# Minibinder replacements against a cyanobacterial UBP-type domain

The target is a UBP-type domain-containing protein from Cyanophyceae.

Target sequence: MTCEHLNNLTVENLISKAAYPIFRCEECIKINSRWVHLRICQTCGKMLCCDSSEHQHARRHYEATNHAVVSSAELGEQWLWCFADEQGKNY

Starting binder: LSEEQKRLLKEIERIARIIISLIKIYAEIKREDPSKANEKEFKRLIKKHKKEYYKAAKKLDKEYLEYVERTGLRRLMLANNIKNEDVNIFFYP

Backbone model:
């Protein structure tokens, strides 16, 4: 099964982690909390913590905004995840 | 470095080696015969150990936590010649 959200994205249209000077969860810093790994919302560019993190801010952001796709902000990772269809894609 | 922090780092390293071993086995099966690579079962096993890994990591002082979370598993993957593209599925979402 293919995900329409993922198939409508091209590599040149992705919000790249290379554009970020600081790697931190934007929501965790507000509450002085820690994160495990970081994701970048491909709709608005917020950098937010992953599902392994205590607060799962990337998932909460999807639930609040319906922004379905994140990319990994981790070094050496080139993949997307669609929360709506629960599918990943390498690029 | 306190004795508790030393014990936590050893526990984290032990769990990390289990995770890396599972990832290596999956990657080898996937390369040899993708139809035999039980993705669902490996996701389940790796998720279980990742949960314990990060549970221990959360008890570390901030400077060591940052190191472990940003480089620990990936450093071991690099040292074991594991291609990220073959195993990204274990890091979603």
């Amino acid at each position: 099964m293919t995900c329409e959200h993922l198939n409508n994205l091209t590599v040149e249209n992705l919000i790249s982690k290379a554009a970020y000077p600081i790697f931190r969860c934007e929501e965790c810093i507000k509450i002085n909390s820690r994160w495990v790994h970081l994701r970048i919302c491909q709709t608005c560019g917020k950098m937010l913590c992953c599902d392994s993190s205590e607060h799962q801010h990337a998932r909460r952001h999807y639930e609040a905004t319906n922004h379905a796709v994140v990319s990994s902000a981790e070094l050496g990772e080139q993949w997307l995840w669609c929360f709506a269809d629960e599918q990943g894609k390498n690029y | 470095l306190s004795e508790e922090q030393k014990r936590l780092l050893k526990e984290i390293e032990r769990i990390a080696r289990i995770i890396i071993s599972l990832i290596k086995i999956y990657a080898e099966i996937k390369r040899e015969d993708p139809s035999k690579a039980n993705e669902k079962e490996f996701k389940r096993l790796i998720k279980k150990h990742k949960k314990e890994y990060y549970k221990a990591a959360k008890k570390l002082d901030k400077e060591y936590l940052e190191y472990v979370e940003r480089t620990g598993l990936r450093r071991l993957m690099l040292a074991n010649n594991i291609k990220n593209e073959d195993v990204n599925i274990f890091f979603y979402p």

All structures and binding outcomes here are computed predictions, and none has been measured.

## Step 1: R70Y/F91K

Binder R70 grazes target F23 and E74, while the backbone of F91 hydrogen-bonds to target R39. The R70Y/F91K variant is predicted to engage the target far less strongly than the starting design, which remains the incumbent. No reliable pose emerges. A lysine near target R39 could be repelled, but either replacement may be responsible.

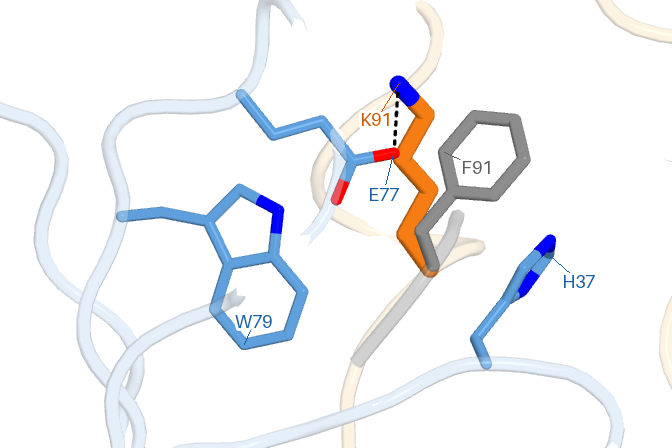
F91K beside target H37, E77 and W79, with the old side chain gray, the new one orange and target residues blue. Throughout, dashed lines are the polar contacts of just the one model drawn; only those that persist from model to model count as bonds in the text.

## Step 2: R70P/P93L

R70 is replaced along with the binder's terminal P93, which rests against target D51, W81 and F83 and has a backbone bond to R39. This variant is a much worse predicted binder than the incumbent. Its placement is uncertain. Proline may disrupt helix 3, and leucine may be too large for the terminal site.

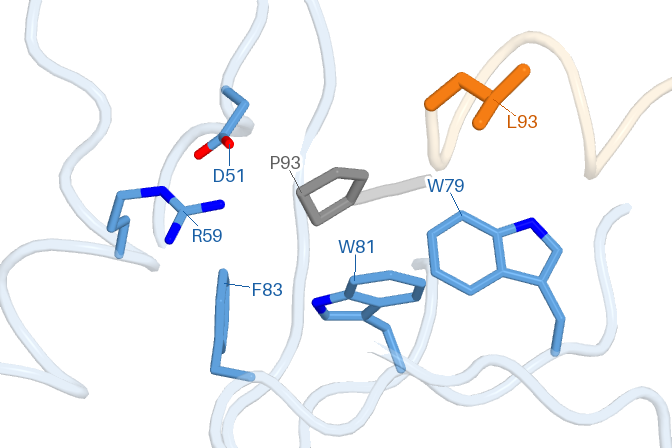
P93L laid onto the earlier pose, near target D51, W79, W81 and F83.

## Step 3: E85D/F91V

Both helix 5 residues hydrogen-bond through their backbones, E85 to target N90 and F91 to target R39. In the model, E85D/F91V seems strongly unfavorable to binding. No convincing complex forms. Aspartate and valine are both poorer helix formers than the residues they replace, which could unsettle those bonds.

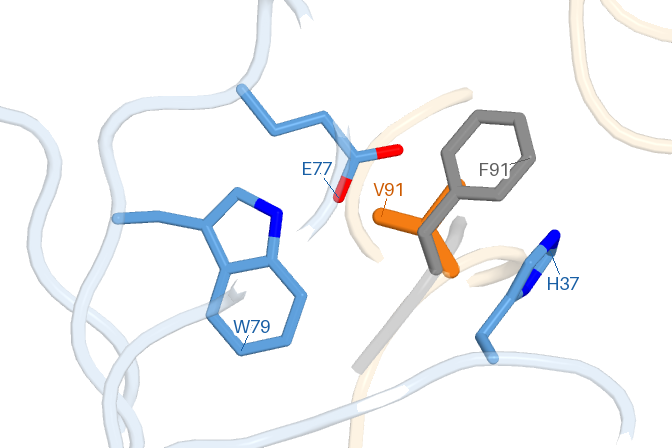
F91V near target H37, E77 and W79.

## Step 4: K59Q/L65I

Binder K59 has no lasting target contact, and L65 lies against target R34. The model estimates that K59Q/L65I boosts binding, making this the incumbent.

I65 keeps the R34 contact and Q59 stays free. Binder R70 gains a backbone bond to target H37, while K58 and L60 lose theirs to R34. Removing a positive charge near that arginine might help, though the contacts offer no clear explanation.

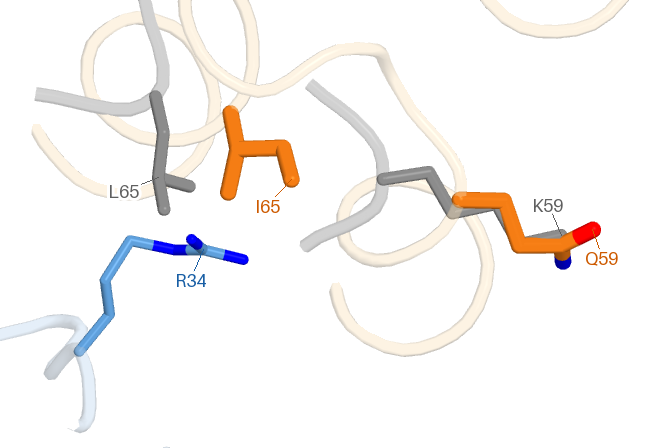
L65I and K59Q with target R34.

## Step 5: N88H/F91W

Binder N88 touches target W79 and hydrogen-bonds to N90; F91 has its backbone bond to target R39. After N88H/F91W, the binder is expected to show a large loss in affinity relative to the incumbent. The model cannot place it with confidence. Both side chains grow, so crowding is a possible cause.

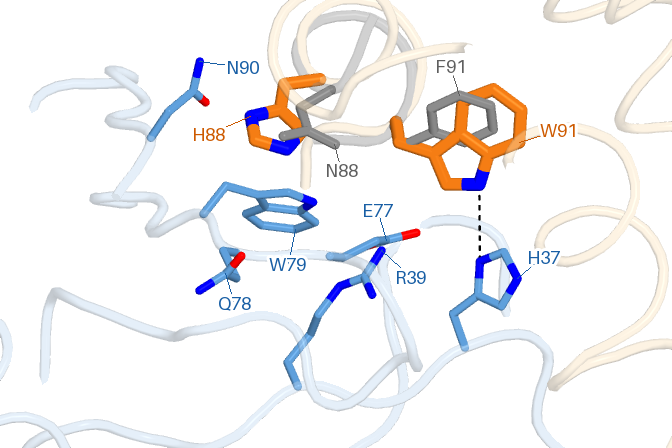
N88H and F91W among target H37, R39, E77, W79 and N90.

## Step 6: Y54V/P93F

Binder Y54 covers target V36 and S52, and P93 sits against target D51, W81 and F83. The variant engages the target far less strongly than the incumbent in the prediction. It has no dependable pose. Valine gives up the ring's reach, while phenylalanine, like leucine earlier, may overfill the terminal site.

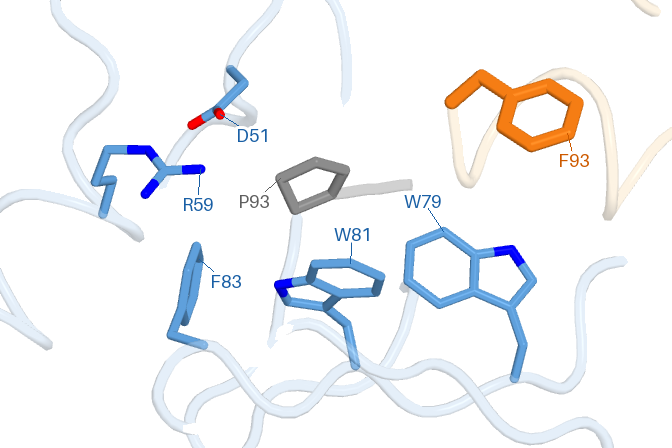
P93F laid onto the earlier pose, near target D51, W79, W81 and F83.

## Step 7: R70K/E85R

In the incumbent, R70 forms a salt bridge with target E74 and hydrogen bonds with V36 and H37. E85 has its backbone bond to target N90. R70K/E85R is computed to be a much worse binder. The binding mode is unresolved. Lysine keeps the charge but lacks arginine's spread of hydrogen-bond donors, and the charge reversal at 85 may also matter.

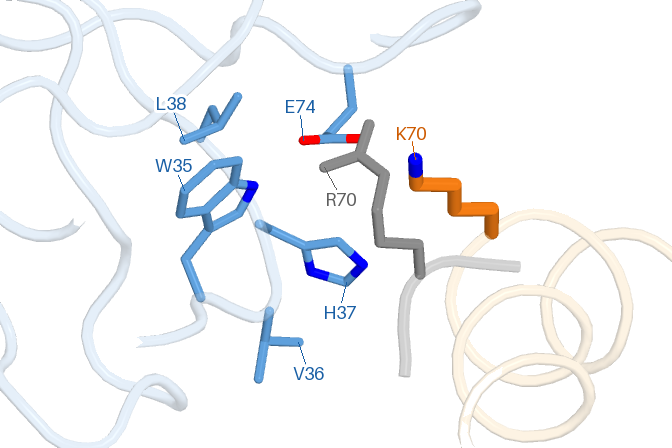
R70K near target W35, V36, H37 and E74.

## Step 8: Y54F/R70I

Y54 contacts target V36 and S52, and R70 links to target V36, H37 and E74. Placed in the incumbent, Y54F/R70I appears highly unfavorable to predicted binding. No trustworthy pose is found. Every R70 replacement has now accompanied a large loss, suggesting that arginine matters, although the missing tyrosine hydroxyl could contribute here.

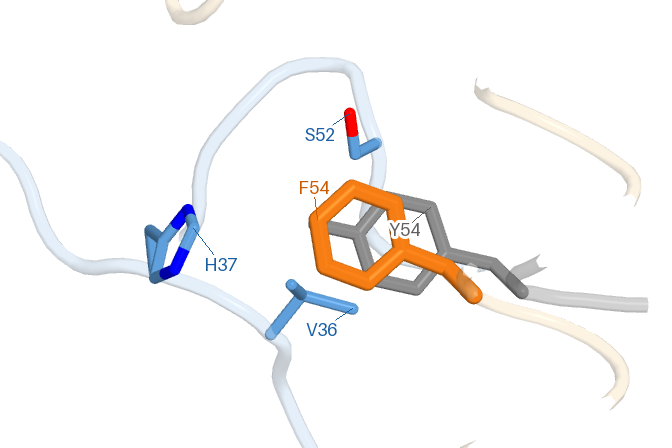
Y54F beside target V36, H37 and S52.

## Step 9: I65D/E69W

On helix 3, I65 meets target R34 and E69 meets target V36. The model estimates that I65D/E69W diminishes binding, so the incumbent stays.

Neither new residue holds a contact. Binder E66 and R70 now touch target V36 and Y67 touches H37, while Y54 loses V36 and S52. The binder apparently shifts, perhaps because aspartate offers little nonpolar surface or tryptophan is too bulky.

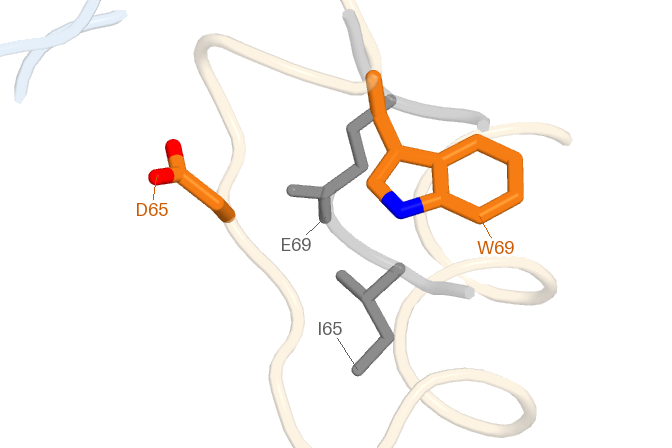
E69W and I65D, with the old binder laid onto the new pose and no target residues drawn.

## Step 10: E69H/Y92M

Binder E69 leans on target V36. Y92 lies against target W79, W81 and G88 and hydrogen-bonds to N90. After E69H/Y92M, the binder is expected to gain affinity, and the pair is carried forward.

H69 retains V36, and M92 keeps the same three neighbors without the hydrogen bond. Binder F91 gains contact with target H37, although R70, N84 and E85 each lose a hydrogen bond. Flexible methionine may fit the tryptophans well, or histidine may suit nonpolar V36 better than a charge does.

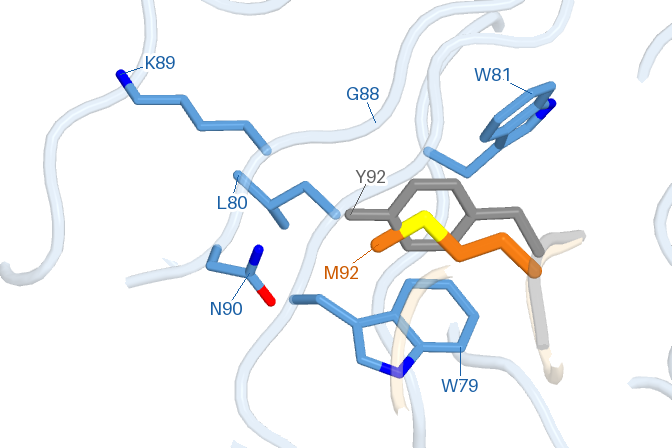
Y92M among target W79, W81, G88 and N90.

## Step 11: A57L/K58R

Binder A57 makes no stable contact, and K58, in this model of the incumbent, again has a backbone bond to target R34. The A57L/K58R variant is predicted to engage the target more strongly and becomes the incumbent.

L57 reaches target V36. R58 keeps the R34 bond, lies along V36, S53 and E54, and hydrogen-bonds to the backbone of S52. Leucine probably buries more nonpolar surface while arginine suits the polar, acidic loop; their shares cannot be separated.

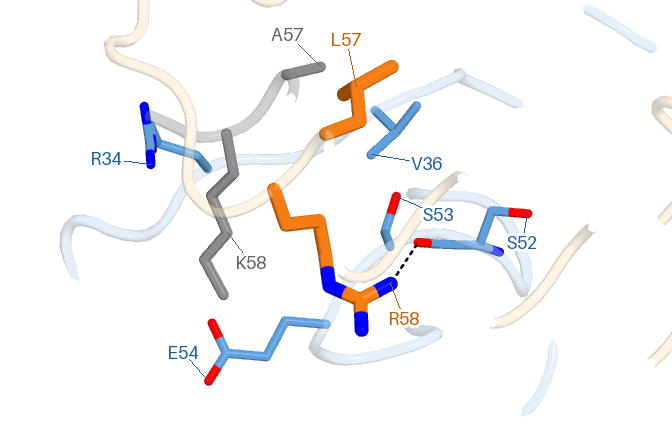
K58R and A57L with target R34, V36, S52, S53 and E54.

## Step 12: E85L/F91D

E85 now only brushes target N90, while F91 touches target H37 and retains its backbone bond to R39. The variant is a far worse predicted binder than the incumbent. It lacks a credible pose. Aspartate removes the ring beside H37 and brings a negative charge toward target E77. Large losses with all four F91 replacements suggest a preference for phenylalanine, though none was tested alone.

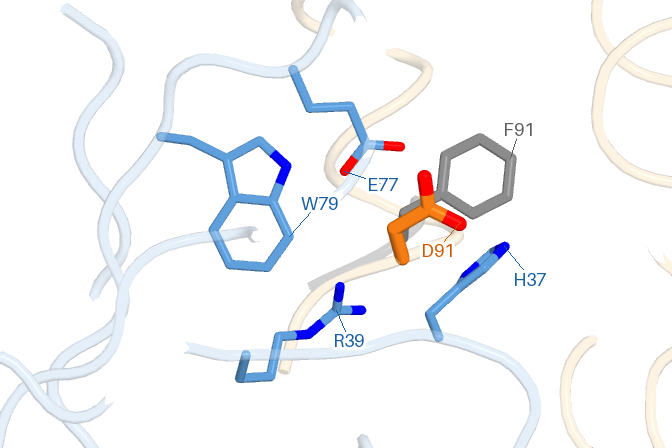
F91D near target H37, R39, E77 and W79.

## Step 13: D61L/E85T

Both residues are peripheral, with D61 skimming target R34 and E85 skimming target N90. D61L/E85T seems very unfavorable to modelled binding. The pose becomes uncertain, which such light contacts do not explain. The two acidic residues may support the binder's own structure.

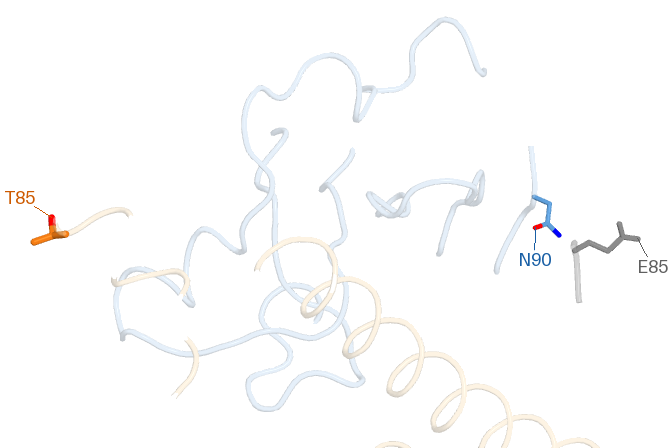
E85T laid onto the earlier pose beside target N90.

## Step 14: K62Q/P93T

Binder K62 lies against target R34, and P93 still contacts target D51, W81, F83 and R39. The model estimates that K62Q/P93T boosts binding, and the variant takes over as incumbent.

Q62 rests on target W35 and hydrogen-bonds to its backbone, whereas T93 keeps only W81. Binder Y54 gains a hydrogen bond to target H37, and Q59 a backbone bond to R34. Binder R58 loses V36, and F91 loses H37 and R39. Neutral glutamine may relieve repulsion from R34, and small threonine may be tolerated where leucine and phenylalanine seemed not to be.

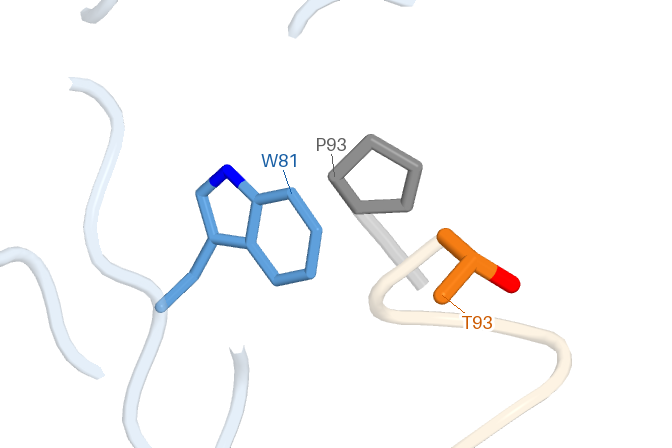
P93T beside target W81, with the old binder laid onto the new pose.

## Step 15: R58I/D61Q

Binder R58 runs along target S52, S53 and E54, bonding to the S52 backbone; D61 grazes target R34. After R58I/D61Q, a loss in affinity relative to the incumbent is expected. I58 contacts target V36 and makes a backbone bond to R34, while Q61 stays marginal. The likely cost is that isoleucine cannot reproduce arginine's hold on the polar loop.

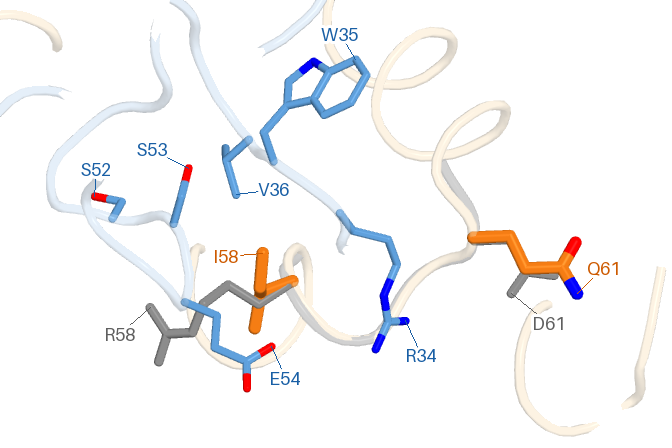
R58I and D61Q near target R34, V36, S52, S53 and E54.

## Step 16: R58L/R74Y

R58 holds the target's S52–E54 loop. Binder R74 forms a salt bridge with target E77 and hydrogen-bonds to the G76 backbone. The variant is predicted to engage the target far less strongly than the incumbent.

L58 turns to target R34, W35 and V36, and Y74 only skims L75 and G76. Binder L57 and H69 lose V36. Despite a few gains elsewhere, giving up both arginines' polar contacts probably dominates.

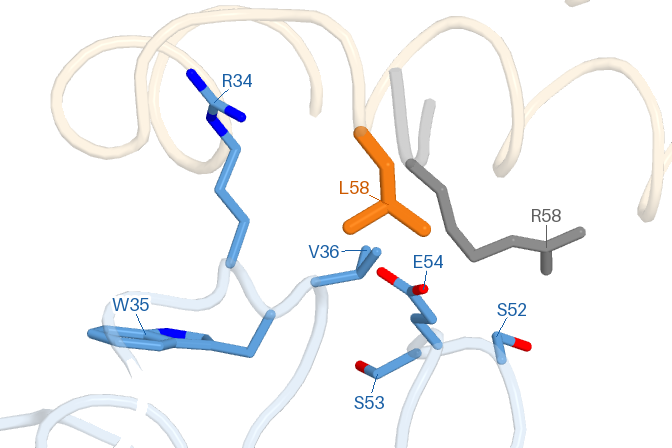
R58L near target R34, W35, V36, S52, S53 and E54.

## Step 17: I65H/R74L

I65 now lightly touches target R34, W35 and V36, while R74 anchors to target G76 and E77. This variant is a much worse binder than the incumbent by prediction.

H65 lies against target R34, but L74 has no persistent contact. Binder R75 moves against target E77, and Y54 loses its hydrogen bond to H37. As with R74Y, the missing salt bridge is a plausible cause.

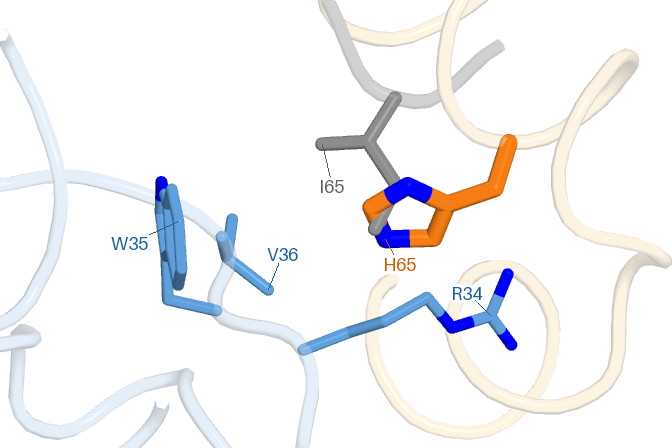
I65H beside target R34, W35 and V36.

## The resulting design

The best design comes from step 14 and carries A57L/K58R/K59Q/K62Q/L65I/E69H/Y92M/P93T. It is predicted to bind far better than the starting design, with a confidently modelled interface.

Final binder: LSEEQKRLLKEIERIARIIISLIKIYAEIKREDPSKANEKEFKRLIKKHKKEYYKALRQLDQEYIEYVHRTGLRRLMLANNIKNEDVNIFFMT

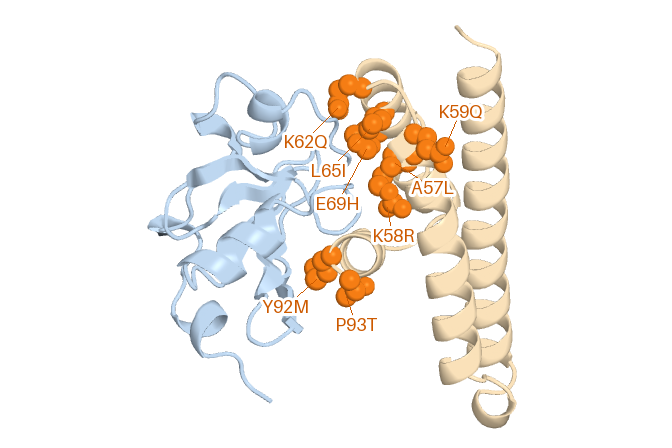
The final complex, with the target pale blue, the binder pale orange and side chains that differ from the start as orange spheres.

## What this target wants

Around the target's R34–H37 loop, the predictions favor tyrosine at binder position 54, leucine at 57 and histidine at 69 to cover V36. They also favor neutral glutamines at 59 and 62, with hydrogen bonds to target R34 and the W35 backbone. Arginines at 58 and 74 serve the target's S52–E54 loop and E77, respectively. Against target W79 and W81, the preferred set is asparagine at 88, methionine at 92 and a small residue such as threonine at 93.

The predictions disfavor uncharged, hydrophobic residues at 58 or 74, bulk at 93, and aspartate at 65 combined with tryptophan at 69. Binder R70, E85 and F91 are best retained even without firm contacts in the final model, since every variant altering one lost heavily. All replacements came in pairs, so each single-position preference remains an inference.